# Side chains at an antibody interface with phage tail protein E

The target is phage tail protein E from Moraxellaceae: MTEQQQTENRDILQQDSQRIDLDSPLMMGDLKIESLEIRKPNVAALQGIKLSDLAQGDTLAICTVLPRVCTPSLTKAQIAQLDPADLAQIGGVFVLFLQPKSVRAEMLRQL

The starting antibody Fv, with its heavy chain (HC) and light chain (LC) each numbered sequentially: VH: QVQLVQSGAEVKKPGASVKVSCKAFGYTFTMHLIHWVRQAPGQGLEWVGWILALTDVTNYAQKFQGRVTMTRDTSISTAYMELSRLRSDDTAVYYCARSIPFLRFLDIWGQGTMVTVSS VL: DIQMTQSPSSVSASVGDRVTIACRASESISSYLNWYQQRPGKAPQLLIYAASRLRSGVPSRFSGSGSGTDFTLTINSLQPEDFATYYCQQGRTLRFTFGGGTKLEIK

All structures and binding effects described here are computed predictions, not measurements.

## The nonpolar side chains of HC CDR3

What happens when the HC takes F to M at position 102? The design comes out behind in the prediction, so the start remains the parent sequence. HC F102 nestles among target Q18, I20, G92, V93 and L96. Methionine yields no reliable model of the complex, but a thin, flexible chain probably fills this site less well than a ring.

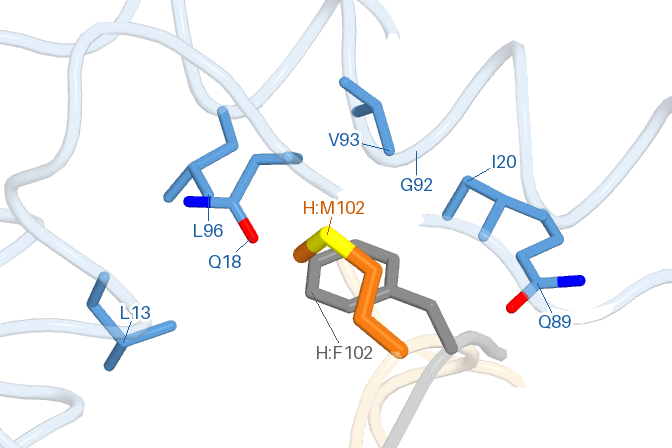
HC F to M at position 102 near target I20, V93 and L96, with the old side chain gray, the new one orange and target residues blue. Throughout, dashed lines are the polar contacts of just the one model drawn; some don't hold up in repeat predictions, and the text doesn't count them.

How does I to R at HC position 100 fare? It is a far poorer predicted binder and is dropped. The isoleucine rests against target M107, while the arginine design cannot be placed with confidence. A long, charged side chain is likely costly in such greasy surroundings.

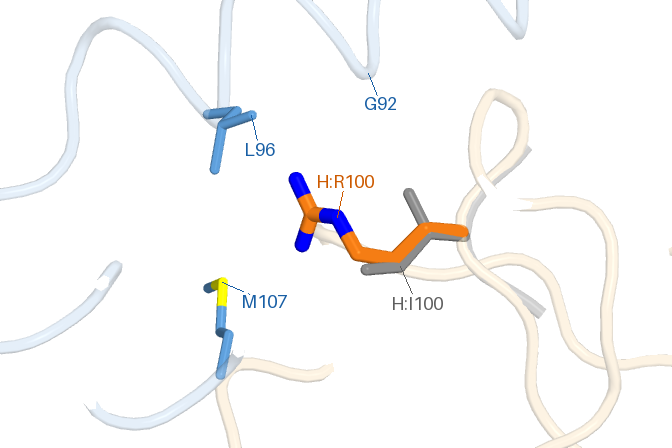
HC I to R at position 100, with target G92, L96 and M107.

## Around target D21, P84 and L111

What about V to L at HC position 57 together with Y to I at LC position 32? Predicted binding is about the same, and neither swap is kept. HC L57 leans on target P84, which valine only grazes. LC I32 still touches target D21 but lacks tyrosine's hydrogen bond to it. Target D23 also loses its salt bridge with HC R104 and its packing against LC L94. Gains and losses may cancel.

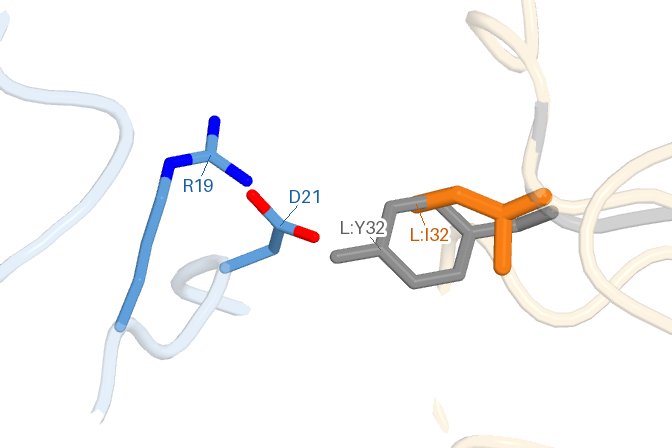
LC Y to I at position 32, beside target R19 and D21.

Does S to I at LC position 56 make a difference? The prediction hardly moves, and serine stays. Isoleucine adds packing against target L111, but the hydrogen bond to that residue runs from backbone to backbone, so either amino acid can supply it.

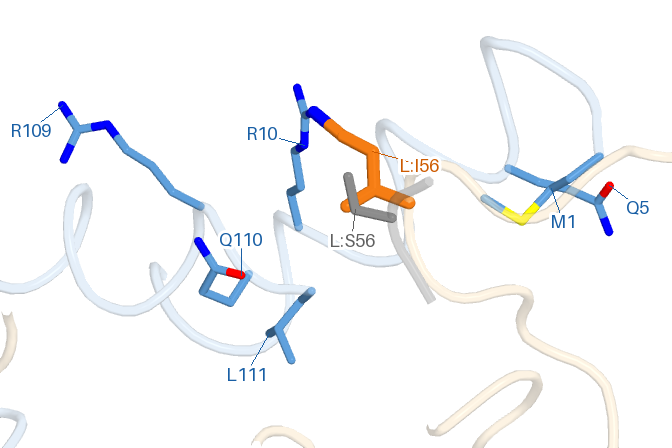
LC S to I at position 56, near target R109, Q110 and L111.

What does R to F at HC position 104 do? It is predicted to diminish binding sharply and is discarded. Arginine forms a salt bridge with target D23 and hydrogen bonds to target Q89 and the D21 backbone. The new design has no dependable pose, but phenylalanine can make none of these bonds, which plausibly explains the drop.

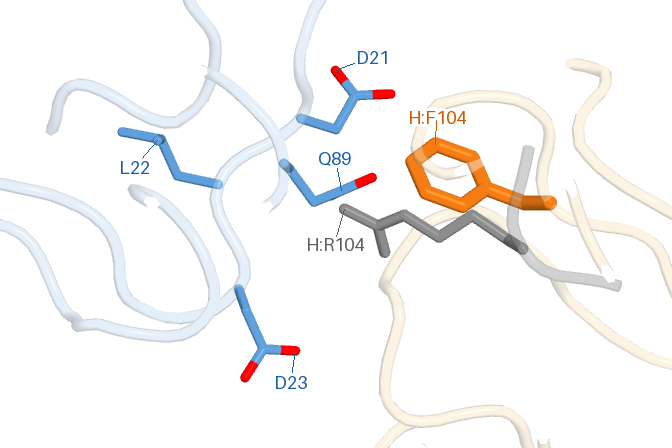
HC R to F at position 104, with target D21, D23 and Q89.

And V to I at HC position 57? This design runs level with the parent sequence in silico and is not adopted. Valine's faint touch on target P84 gives way to no lasting contact. Elsewhere, LC R55 picks up target Q110 and L111, while LC L94 slips off target Q89.

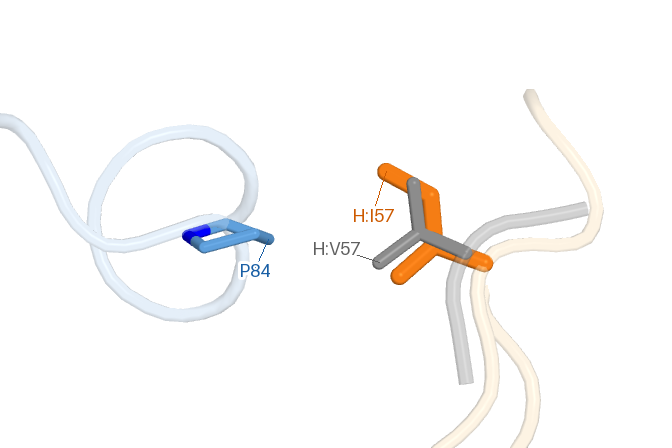
HC V to I at position 57, near target P84.

## Facing target M107, D23 and A88

How does the model respond to H to Y at HC position 32? The design comes out far ahead in the prediction and becomes the parent sequence. Histidine has no consistent contact with the target, and tyrosine only brushes target M107, so the contacts do not explain a gain this large.

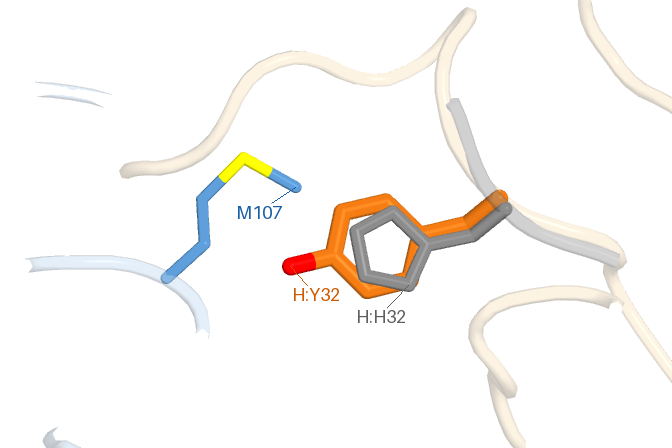
HC H to Y at position 32, beside target M107.

What follows from L to S at LC position 94? The swap is predicted to boost binding and is carried forward. Leucine lies against target D23 and A85, with a hydrogen bond from its backbone to D23. Serine keeps that bond and adds one from its side chain, suggesting that a small hydroxyl suits this acidic neighbor better. HC V57 also settles against target A88, and LC R55 against target L111.

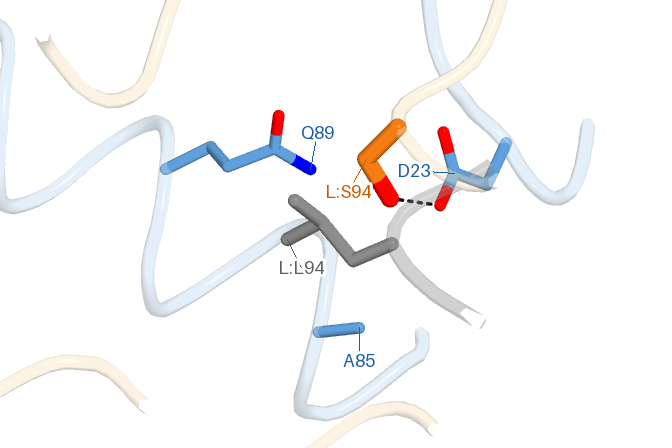
LC L to S at position 94, with target D23, A85 and Q89.

Does L to K at HC position 52 shift the result? Predicted binding is essentially unchanged, so leucine remains. Both side chains rest on target A88, and lysine adds a hydrogen bond to its backbone. That bond may only repay the cost of drawing a charged group away from water.

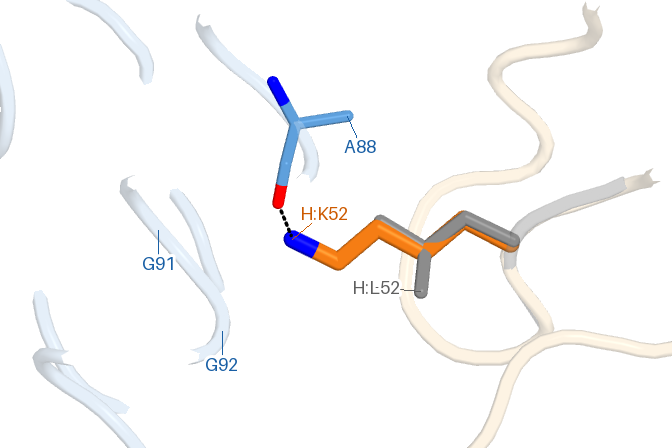
HC L to K at position 52, near target A88, G91 and G92.

## The aromatic rings of HC CDR3

What is the effect of F to Y at HC position 105? The design underperforms in silico and is set aside. Either ring meets target L111, but with tyrosine, HC L103 loses touch with target L13, and the LC L54 backbone loses its hydrogen bond to target N9. Accommodating the hydroxyl may nudge neighboring loops out of place.

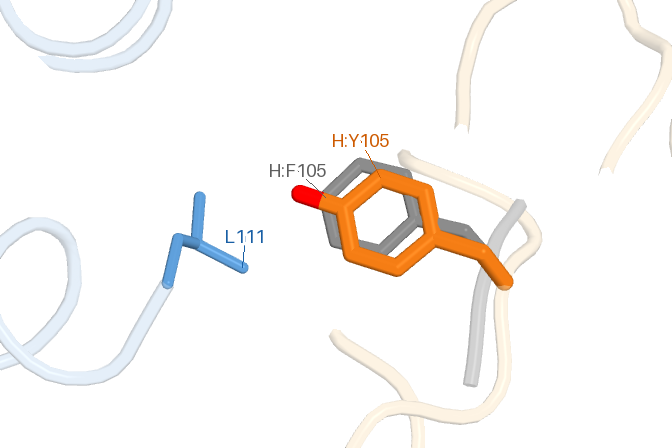
HC F to Y at position 105, beside target L111.

How does F to V at HC position 102 compare? It is a poorer predicted binder, and phenylalanine stays. Valine still reaches target I20 and V93 but gives up Q18, G92 and L96. HC M31 also loses target V95, while HC P101 and R104 lose target Q89. Together with the methionine result, this suggests that the site needs the ring's size and shape as well as its greasiness.

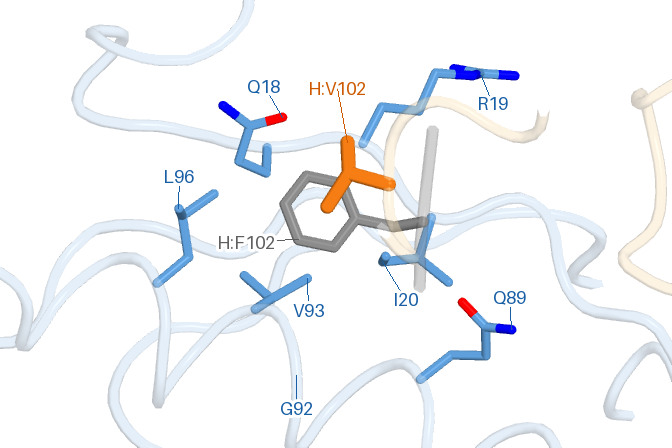
HC F to V at position 102, among target Q18, I20, G92, V93 and L96.

## HC CDR1 and the LC loops

What if Y to F at HC position 32 is paired with R to Y at LC position 92? The pair falls far behind in the prediction, and neither is kept. In the parent sequence, HC Y32 contacts target M107, while LC R92 lies against target D21 and forms a salt bridge with target E34. The new pose is uncertain. Losing the salt bridge could be responsible, as could losing the HC hydroxyl, and this design cannot separate them.

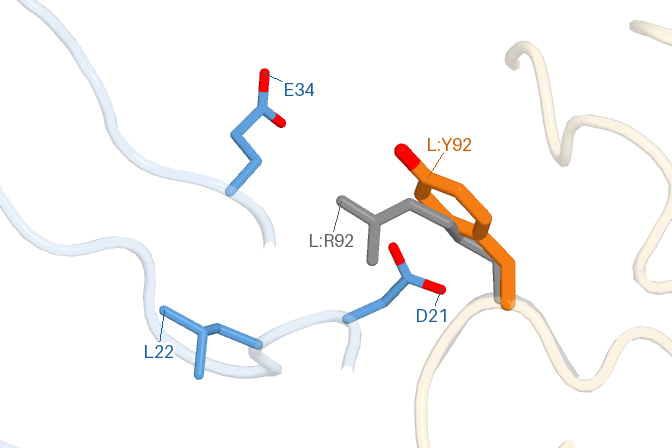
LC R to Y at position 92, with target D21, L22 and E34.

Where does M to W at HC position 31 land? It roughly ties with the parent sequence in the prediction, so methionine is retained. Methionine touches target V95, Q99 and M107, and tryptophan extends that patch to L96 and V103. Covering more surface does not necessarily improve predicted binding.

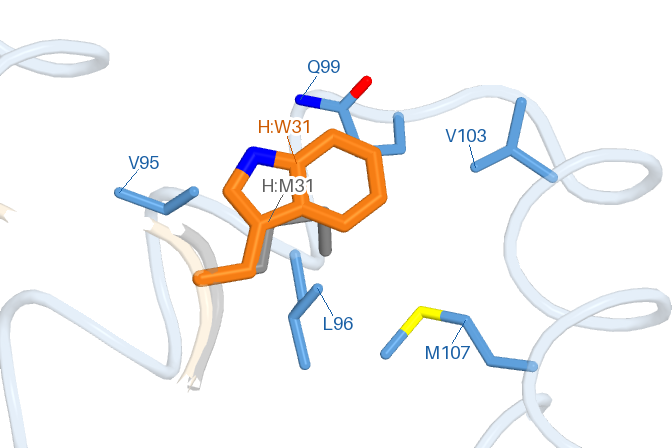
HC M to W at position 31, with target V95, L96, Q99, V103 and M107.

What comes of two LC swaps, S to R at position 30 and R to T at position 53? The design outperforms in silico and becomes the parent sequence. Where serine has no stable contact, LC R30 forms a salt bridge with target D21, though it also approaches the positive charge of target R19. LC T53 trades arginine's hydrogen bond to the target E8 backbone for hydrogen bonding and packing with target N9. Nearby, LC S52 gains target M1, while LC Y49 and L54 lose contacts with target N9. Either swap, or both, may account for the gain.

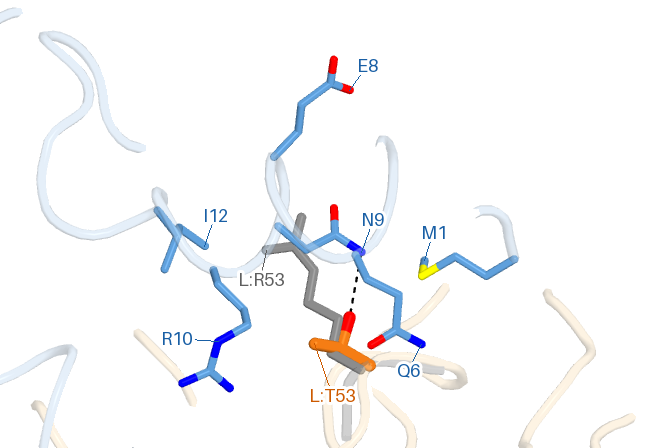
LC R to T at position 53, near target M1, E8 and N9.

How does S to I at LC position 56 behave in this background? Again the prediction is about even, and serine stays. The backbone hydrogen bond to target L111 persists, and isoleucine adds packing there. New contacts link HC F105 to target I12, LC Y49 to target L111 and LC L54 to target Q6. These are perhaps offset as HC R98 loses target Q110 and LC S52 loses target M1.

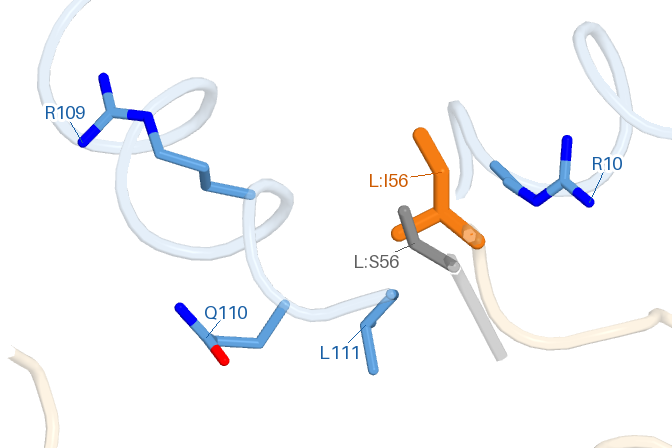
LC S to I at position 56, with target R10, Q110 and L111.

## The whole interface

The best design overall is a far better predicted binder than the start, with a confidently modelled interface. It carries H to Y at HC position 32 and, on the LC, S to R at position 30, R to T at position 53 and L to S at position 94.

Its sequence: VH: QVQLVQSGAEVKKPGASVKVSCKAFGYTFTMYLIHWVRQAPGQGLEWVGWILALTDVTNYAQKFQGRVTMTRDTSISTAYMELSRLRSDDTAVYYCARSIPFLRFLDIWGQGTMVTVSS VL: DIQMTQSPSSVSASVGDRVTIACRASESIRSYLNWYQQRPGKAPQLLIYAASTLRSGVPSRFSGSGSGTDFTLTINSLQPEDFATYYCQQGRTSRFTFGGGTKLEIK

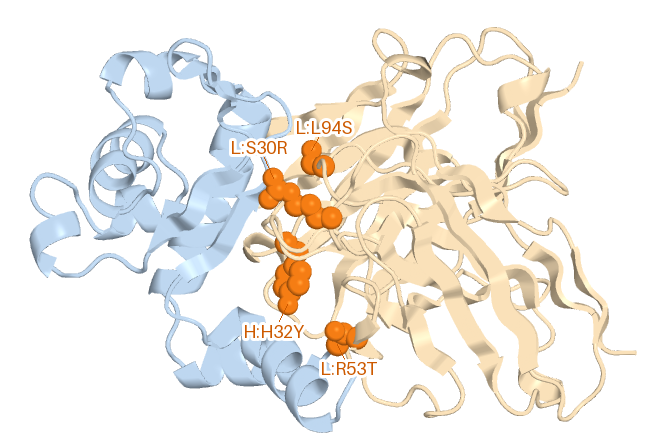
The final complex, with the target pale blue, the binder pale orange and side chains that differ from the start as orange spheres.

Against this target, the predictions favor a nonpolar HC CDR3 core: an aromatic ring at 102 against target I20, V93 and L96, an aliphatic side chain at 100 by target M107, and phenylalanine at 105 by target L111. They strongly prefer tyrosine to histidine at HC 32, for reasons the contacts leave open.

Around the target's acidic D21, D23 and E34, they favor positive charges and hydrogen bond donors, notably HC R104 and LC S94. Support for LC R92, and for LC R30 with T53, comes only from paired swaps.

The bulkier or longer side chains tried at HC 31, 52 and 57 and LC 56 make little predicted difference. The predictions argue against replacing the ring at HC 102 with a smaller group, putting arginine at HC 100, adding a hydroxyl at HC 105 or trading HC R104 for a nonpolar ring.